# Swapping side chains on a small helical binder

The target is a polymerase nucleotidyl transferase domain-containing protein from unclassified Candidatus Micrarchaeota, possibly a single domain of it.

Target sequence: MASKADLSIARKFKSELAKRIPLTKMILFGSRAHGKSGKESDFDFIIVSPKFKKMEWCDRSIRLYDCWKPLIPIDMLCYDPDEFEKYKKSLSTVKQAVEQGIVV

Starting binder: SRRRRARLMLKQARRVLRLAQAARGRLSPESKERLRRLMRRYVRRAGRPSPEFDRLQRAFDEVIAA

Predicted starting complex, target first:
Amino acid sequence: MASKADLSIARKFKSELAKRIPLTKMILFGSRAHGKSGKESDFDFIIVSPKFKKMEWCDRSIRLYDCWKPLIPIDMLCYDPDEFEKYKKSLSTVKQAVEQGIVV
Amino acid sequence: SRRRRARLMLKQARRVLRLAQAARGRLSPESKERLRRLMRRYVRRAGRPSPEFDRLQRAFDEVIAA
């Protein structure tokens, strides 16, 4: 289970993201979602938004780094809703995040 | 600690470089400038320069300039 501190960080990040993009879903996954993280572990998120539909893959996450205030590494997997529905069935990382992650 | 901060910022800077490399010139001008700002931010927050940061900065500058 994720710590209360990590969930607070994730919720604050969601709040900042929602000011910039319409959010369909945001999932915290990886070690921080499982409560097996150290202080240096990444925050790993799946971010789903219709805003990403007309964006190149590489451009999707770049603008969102301004919303991330902690001095902790972050990794973002950004999908449009159609991609997310497809990839949660076909990509092991996305499937595991849906099954074992935390919807923020 | 300053060593821990430097490690974390280097890790994040490497992720930025990988993103730029994966894009292979498909980045918008706005995205290029934003990545330059992020890289400067991470270098600044790392505190002291290191050979690893110097190599990373050089590789990043080459990818972005293309």

The target's site includes a helical stretch (W57 to D66), a loop leading into a strand (W68 to D75), and nearby E40 and D42. It mixes nonpolar surface with acidic side chains. Nothing here is measured in a lab: every structure and every outcome is computed.

Swaps are always in the binder, and the starting design is the first running best.

## 1. Positions 12 and 45

Q12 rests on target P73 and hydrogen-bonds to the I74 backbone, while R45 lies against target L71. Could you tell me whether Q to L at position 12, with R to K at position 45, gains or loses predicted affinity against the running best?

It loses. L12 contacts target L71, I72 and P73, but K45 only grazes L71, and binder K11 loses its salt bridge to target D42. Leucine's side chain cannot hydrogen-bond, which may contribute.

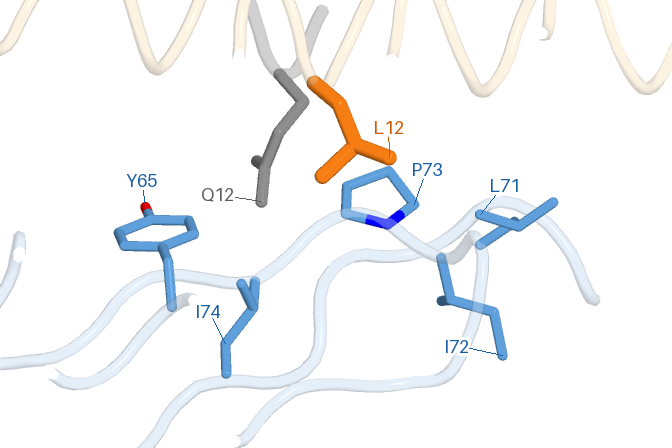
Q to L at position 12 near target L71, P73 and I74, with the old side chain gray, the new one orange and target residues blue. The close-ups each come from a single predicted structure, whose polar contacts are dashed; the text follows the consensus of the predictions, so the two can differ.

## 2. Positions 11 and 35

K11 pairs with target D42 and touches P73, and L35 sits on target I62. Would K to D at position 11, with L to F at position 35, impair predicted recognition?

Yes. F35 still meets I62, but D11 hardly reaches P73 and the salt bridge is gone. An acid probably suits this acidic patch poorly.

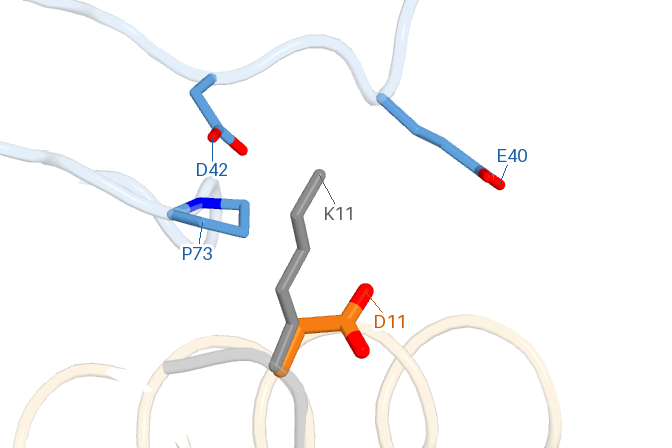
K to D at position 11, with target E40, D42 and P73.

## 3. Positions 19 and 26

L19 nestles against target C58 and I62, while R26 brushes target E56, C58 and D59. Is L to F at position 19, with R to Y at position 26, predicted to strengthen or weaken binding?

To weaken it. F19 adds target W57 to its contacts, and Y26 stays marginal. The contacts offer no clear explanation, though removing a positive charge near acids may matter.

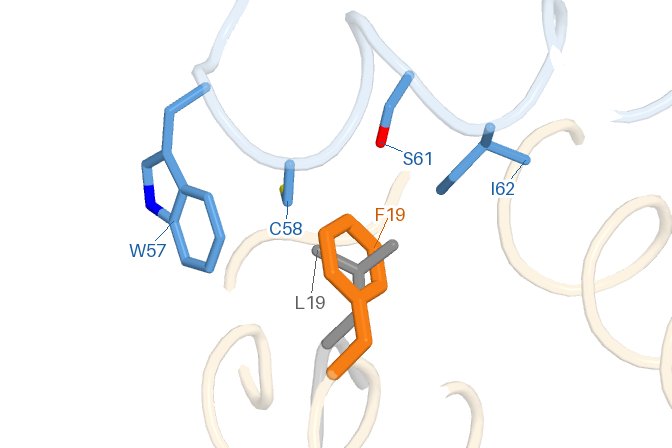
L to F at position 19, with target W57, C58 and I62.

## 4. Positions 19 and 38

L19 covers target C58 and I62, and L38 leans on target Y65. Does L to Q at position 19, with L to M at position 38, gain or lose predicted affinity?

Neither, and the running best stays. Q19 hydrogen-bonds to target S61 and Y65, while M38 keeps the Y65 contact. The new polar bonds may offset the lost nonpolar packing.

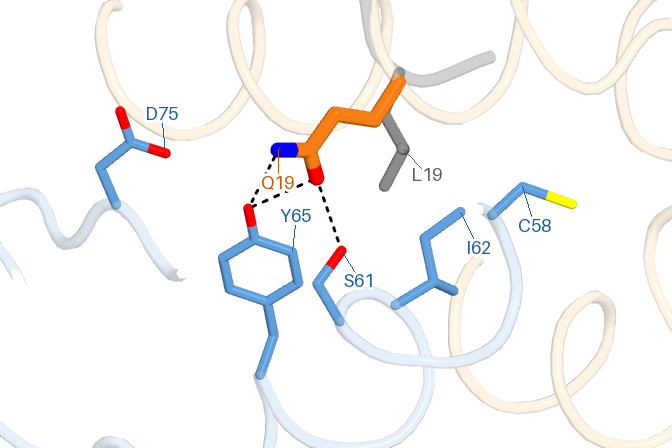
L to Q at position 19, with target S61, I62 and Y65.

## 5. Positions 12 and 41

Q12 engages target P73 and I74, while R41 skims target Y65 and D66. Suppose Q to W at position 12, with R to G at position 41, impairs predicted recognition. Is that true?

True, and severely: no reliable bound arrangement emerges. Tryptophan may crowd the strand, or glycine may loosen the binder's second helix.

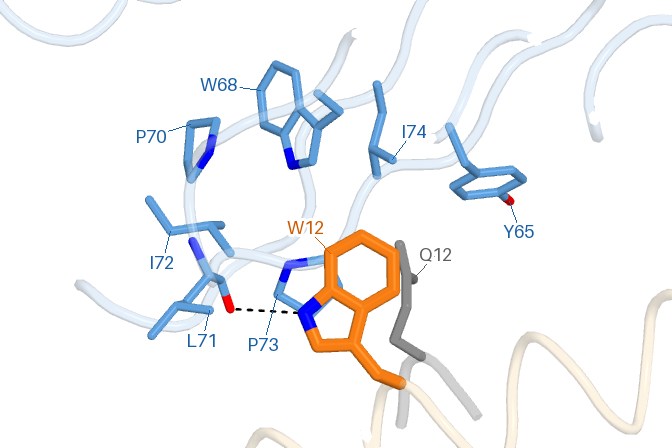
Q to W at position 12, with target Y65, P73 and I74.

## 6. Positions 12 and 31

Q12 bonds to the target's I74 backbone, and S31 to target D59. Is Q to L at position 12, with S to D at position 31, expected to strengthen or weaken binding?

To weaken it greatly, leaving the binder's placement uncertain. Since L12 does less damage in trial 1, repulsion between binder D31 and target D59 is a plausible added cost.

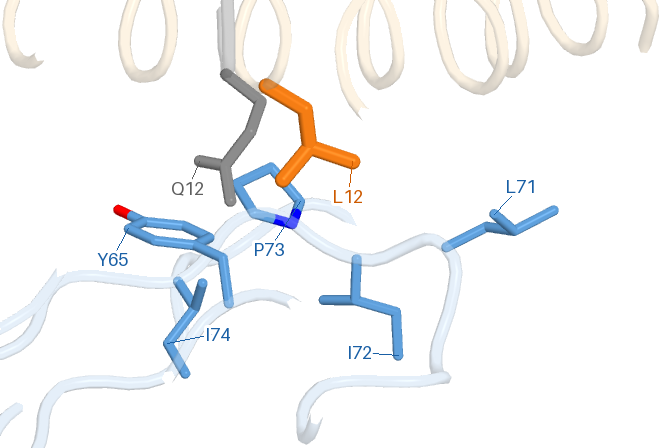
Q to L at position 12, with target I72, P73 and I74.

## 7. Positions 27 and 31

L27 touches target C58, and S31 hydrogen-bonds to target D59. Can you say whether L to F at position 27, with S to A at position 31, gains or loses modelled affinity?

It loses. F27 reaches both C58 and I62, but A31 has only faint contact with D59 and I62. The missing hydroxyl may outweigh the extra packing.

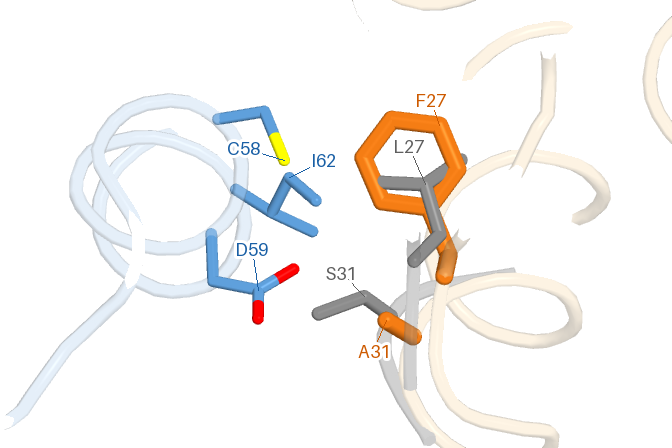
L to F at position 27 and S to A at position 31, with target C58, D59 and I62.

## 8. Positions 34 and 43

R34 lies along target I62 and the like-charged R63 and forms a salt bridge with D66. V43 has no lasting target contact. Would R to Y at position 34, with V to I at position 43, impair predicted recognition?

It would. Y34 touches all three residues and hydrogen-bonds to D66, while I43 stays off the interface. The ring may be an awkward fit, though the contacts do not show it.

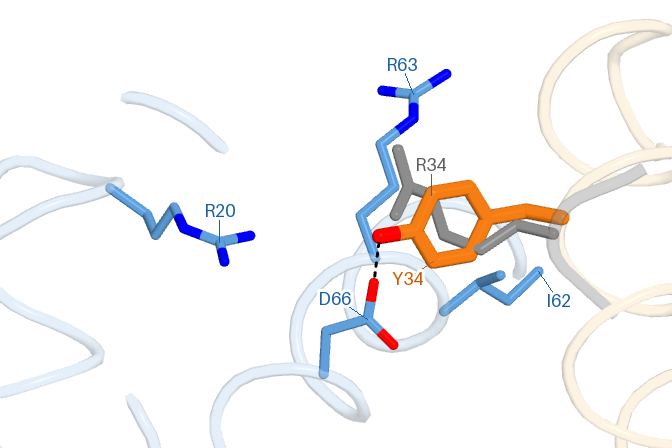
R to Y at position 34, with target I62, R63 and D66.

## 9. Positions 34 and 35

R34 pairs with target D66, and both it and L35 touch target I62. Is R to Y at position 34, with L to E at position 35, predicted to strengthen or weaken binding?

To weaken it. Y34 meets only R63 and D66, and E35 lies on I62, probably a poor setting for a charge.

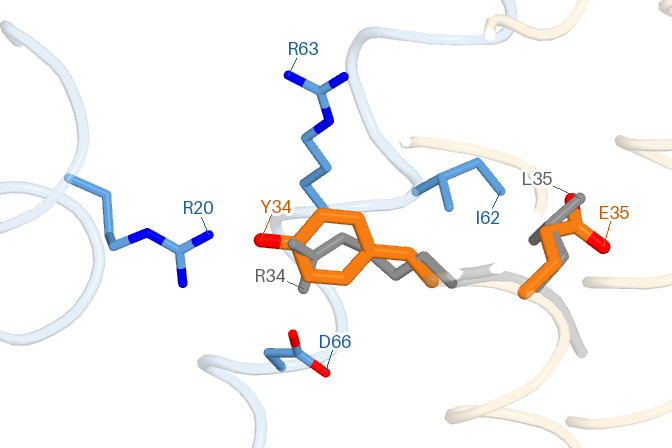
R to Y at position 34 and L to E at position 35, with target I62, R63 and D66.

## 10. Positions 8 and 34

L8 rests on target E40 and P73, and R34 spans target I62, R63 and D66. Does L to K at position 8, with R to L at position 34, gain or lose predicted affinity?

It loses. K8 keeps P73 and forms a salt bridge with E40, while L34 keeps I62 and R63. Leaving D66 without this partner may cost more than the new bridge returns.

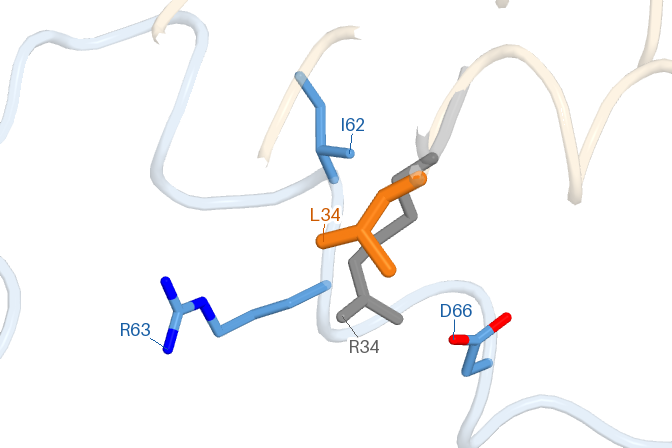
R to L at position 34, with target I62, R63 and D66.

## 11. Positions 31 and 34

S31 bonds to target D59, and R34 to target D66. Is it true that S to R at position 31, with R to I at position 34, impairs modelled recognition?

It is. I34 touches I62 and R63, but both bonds vanish, and binder R31 ends up near target R63, where like charges probably repel.

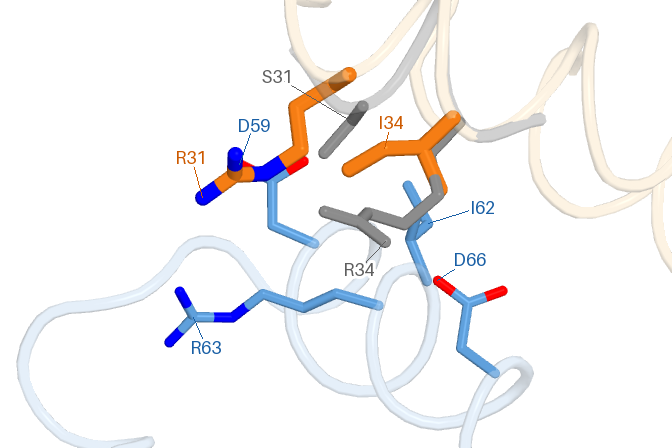
S to R at position 31 and R to I at position 34, with target D59, R63 and D66.

## 12. Positions 12 and 35

Q12 meets target P73 and I74, and L35 covers target I62. Is Q to V at position 12, with L to N at position 35, expected to strengthen or weaken binding?

To weaken it sharply, with no dependable complex to inspect. Valine cannot supply the hydrogen bond and asparagine is a poor nonpolar partner, so both may contribute.

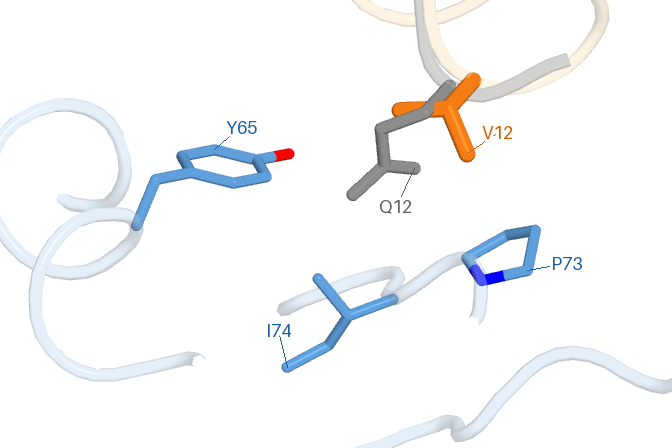
Q to V at position 12, laid onto the earlier design's pose, with target Y65, P73 and I74.

## 13. Positions 9 and 53

M9 lies against target L71, and F53 has no regular target contact. Could you tell me whether M to Q at position 9, with F to M at position 53, gains or loses predicted affinity?

It gains, and both swaps enter the running best. Q9 keeps the packing and adds a hydrogen bond to the L71 backbone, while M53 stays clear. Binder R45 also bonds to the target's K69 backbone, though binder R15 loses its bond to I74. A better grip on the loop may explain the gain, but neither swap is tested alone.

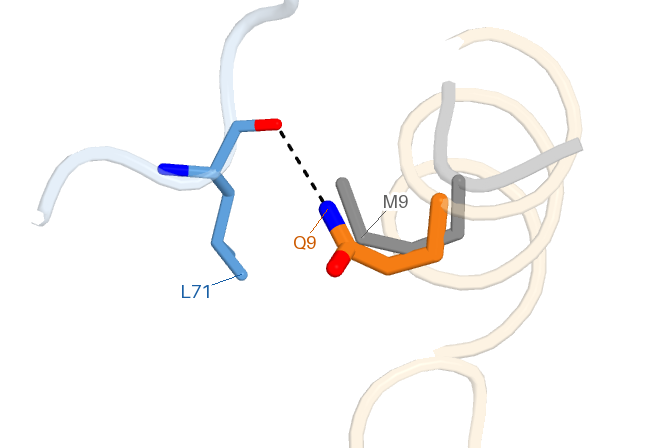
M to Q at position 9, with target L71.

## 14. Positions 27 and 34

L27 touches target C58, and R34 reaches target I62, R63 and D66. Would L to Y at position 27, with R to N at position 34, impair predicted recognition?

Yes. Both new side chains make only glancing contact, and binder L19 slips from target W57, C58 and I62 toward Y65. Looser packing on the target helix is a likely cause.

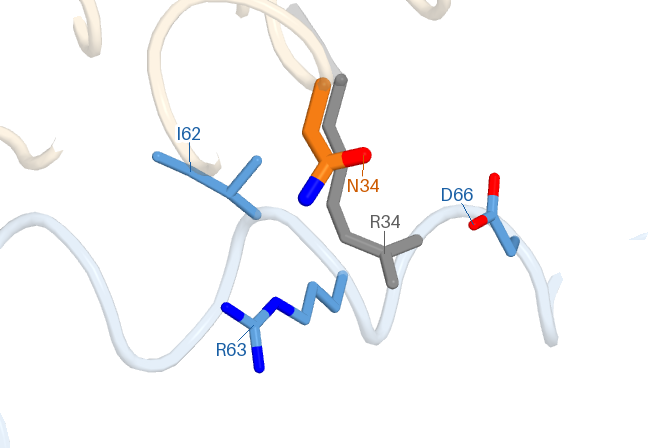
R to N at position 34, with target I62, R63 and D66.

## 15. Positions 22 and 35

A22 touches target W57, and L35 touches target I62. Is A to R at position 22, with L to W at position 35, predicted to strengthen or weaken binding?

To weaken it. Both positions keep their partners, but binder L19 loses W57, C58 and I62. The added bulk may push it away.

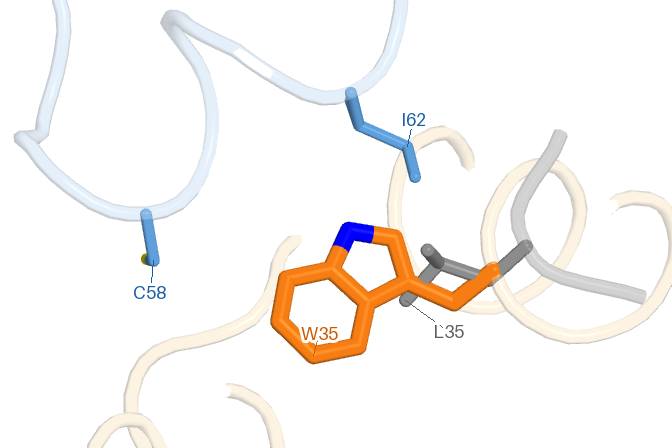
L to W at position 35, with target C58 and I62.

## 16. Positions 39 and 54

Neither M39 nor D54 of the binder keeps steady contact with the target. Does M to S at position 39, with D to S at position 54, gain or lose computed affinity?

It gains, and both swaps are kept. Neither serine settles against the target, so the effect is presumably indirect. Binder R15 regains its bond to the target's I74 backbone but loses a salt bridge to D75. Binder V16 now meets target Y65, and the binder's S28 backbone bonds to target D59.

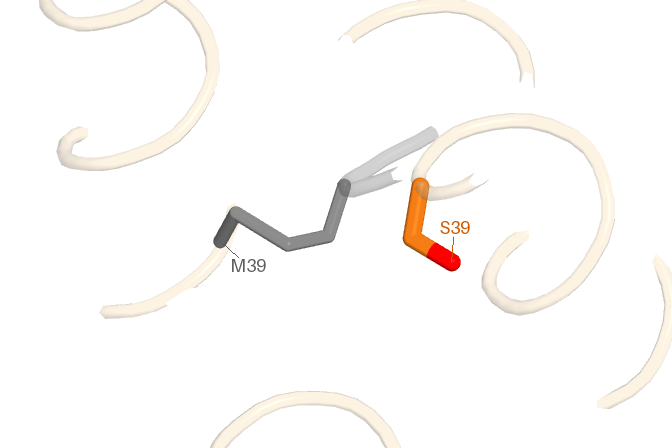
M to S at position 39, with no target residue close enough to draw.

## 17. Positions 34 and 61

R34 now touches target R63, pairs with D66 and sits near the like-charged target R20. Binder D61 has no steady target contact. Would R to T at position 34, with D to A at position 61, impair predicted recognition?

No, it improves, and both swaps carry forward. T34 fits against target I62, R63 and D66, while binder R37 and R41 form salt bridges with D66. A compact residue may ease charge repulsion while its neighbors take over the pairing. A61 stays off the interface but could also contribute.

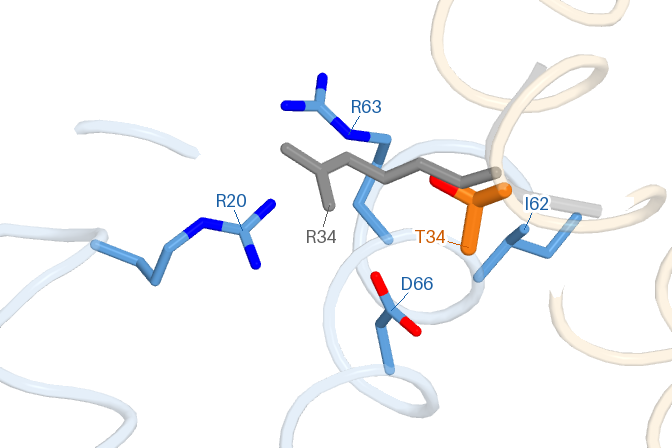
R to T at position 34, with target R20, I62, R63 and D66.

## What does this target want from a binder?

The best design comes from trial 17 and is predicted to bind far better than the start. It carries Q9, T34, S39, M53, S54 and A61.

Final binder: SRRRRARLQLKQARRVLRLAQAARGRLSPESKETLRRLSRRYVRRAGRPSPEMSRLQRAFAEVIAA

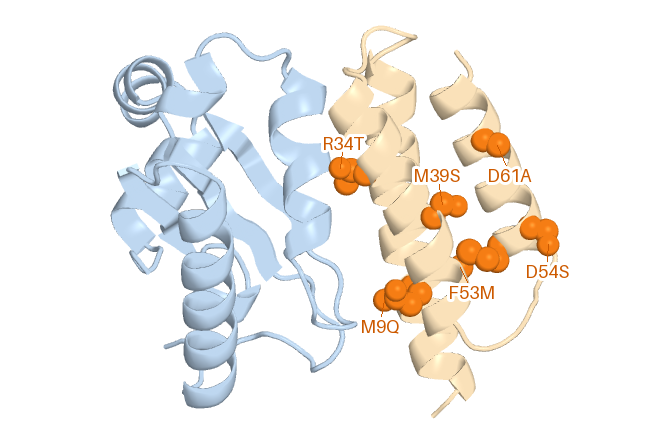
The final complex, with the target pale blue, the binder pale orange and side chains that differ from the start as orange spheres.

Because the swaps come in pairs, single-position lessons are inferences. The predictions favor positive side chains facing the target's acids: binder R7 at E40, K11 and R15 at D42, R26 at E56, and R37 and R41 at D66. They also favor hydrogen bonds to the target's exposed backbone, from binder Q9 to L71, Q12 and R15 to I74, and R45 to K69 and P70.

Along the target helix, they favor moderately sized nonpolar residues at binder positions 19, 35 and 38, covering C58, I62 and Y65, although Q19 with M38 is tolerated. Small hydroxyl-bearing residues suit binder position 31, beside target D59, and position 34, when nearby arginines pair with D66.

The predictions argue against replacing binder Q12, S31 or L35, putting acids at positions 11 or 31, and adding aromatic bulk at positions 19, 27, 34 or 35.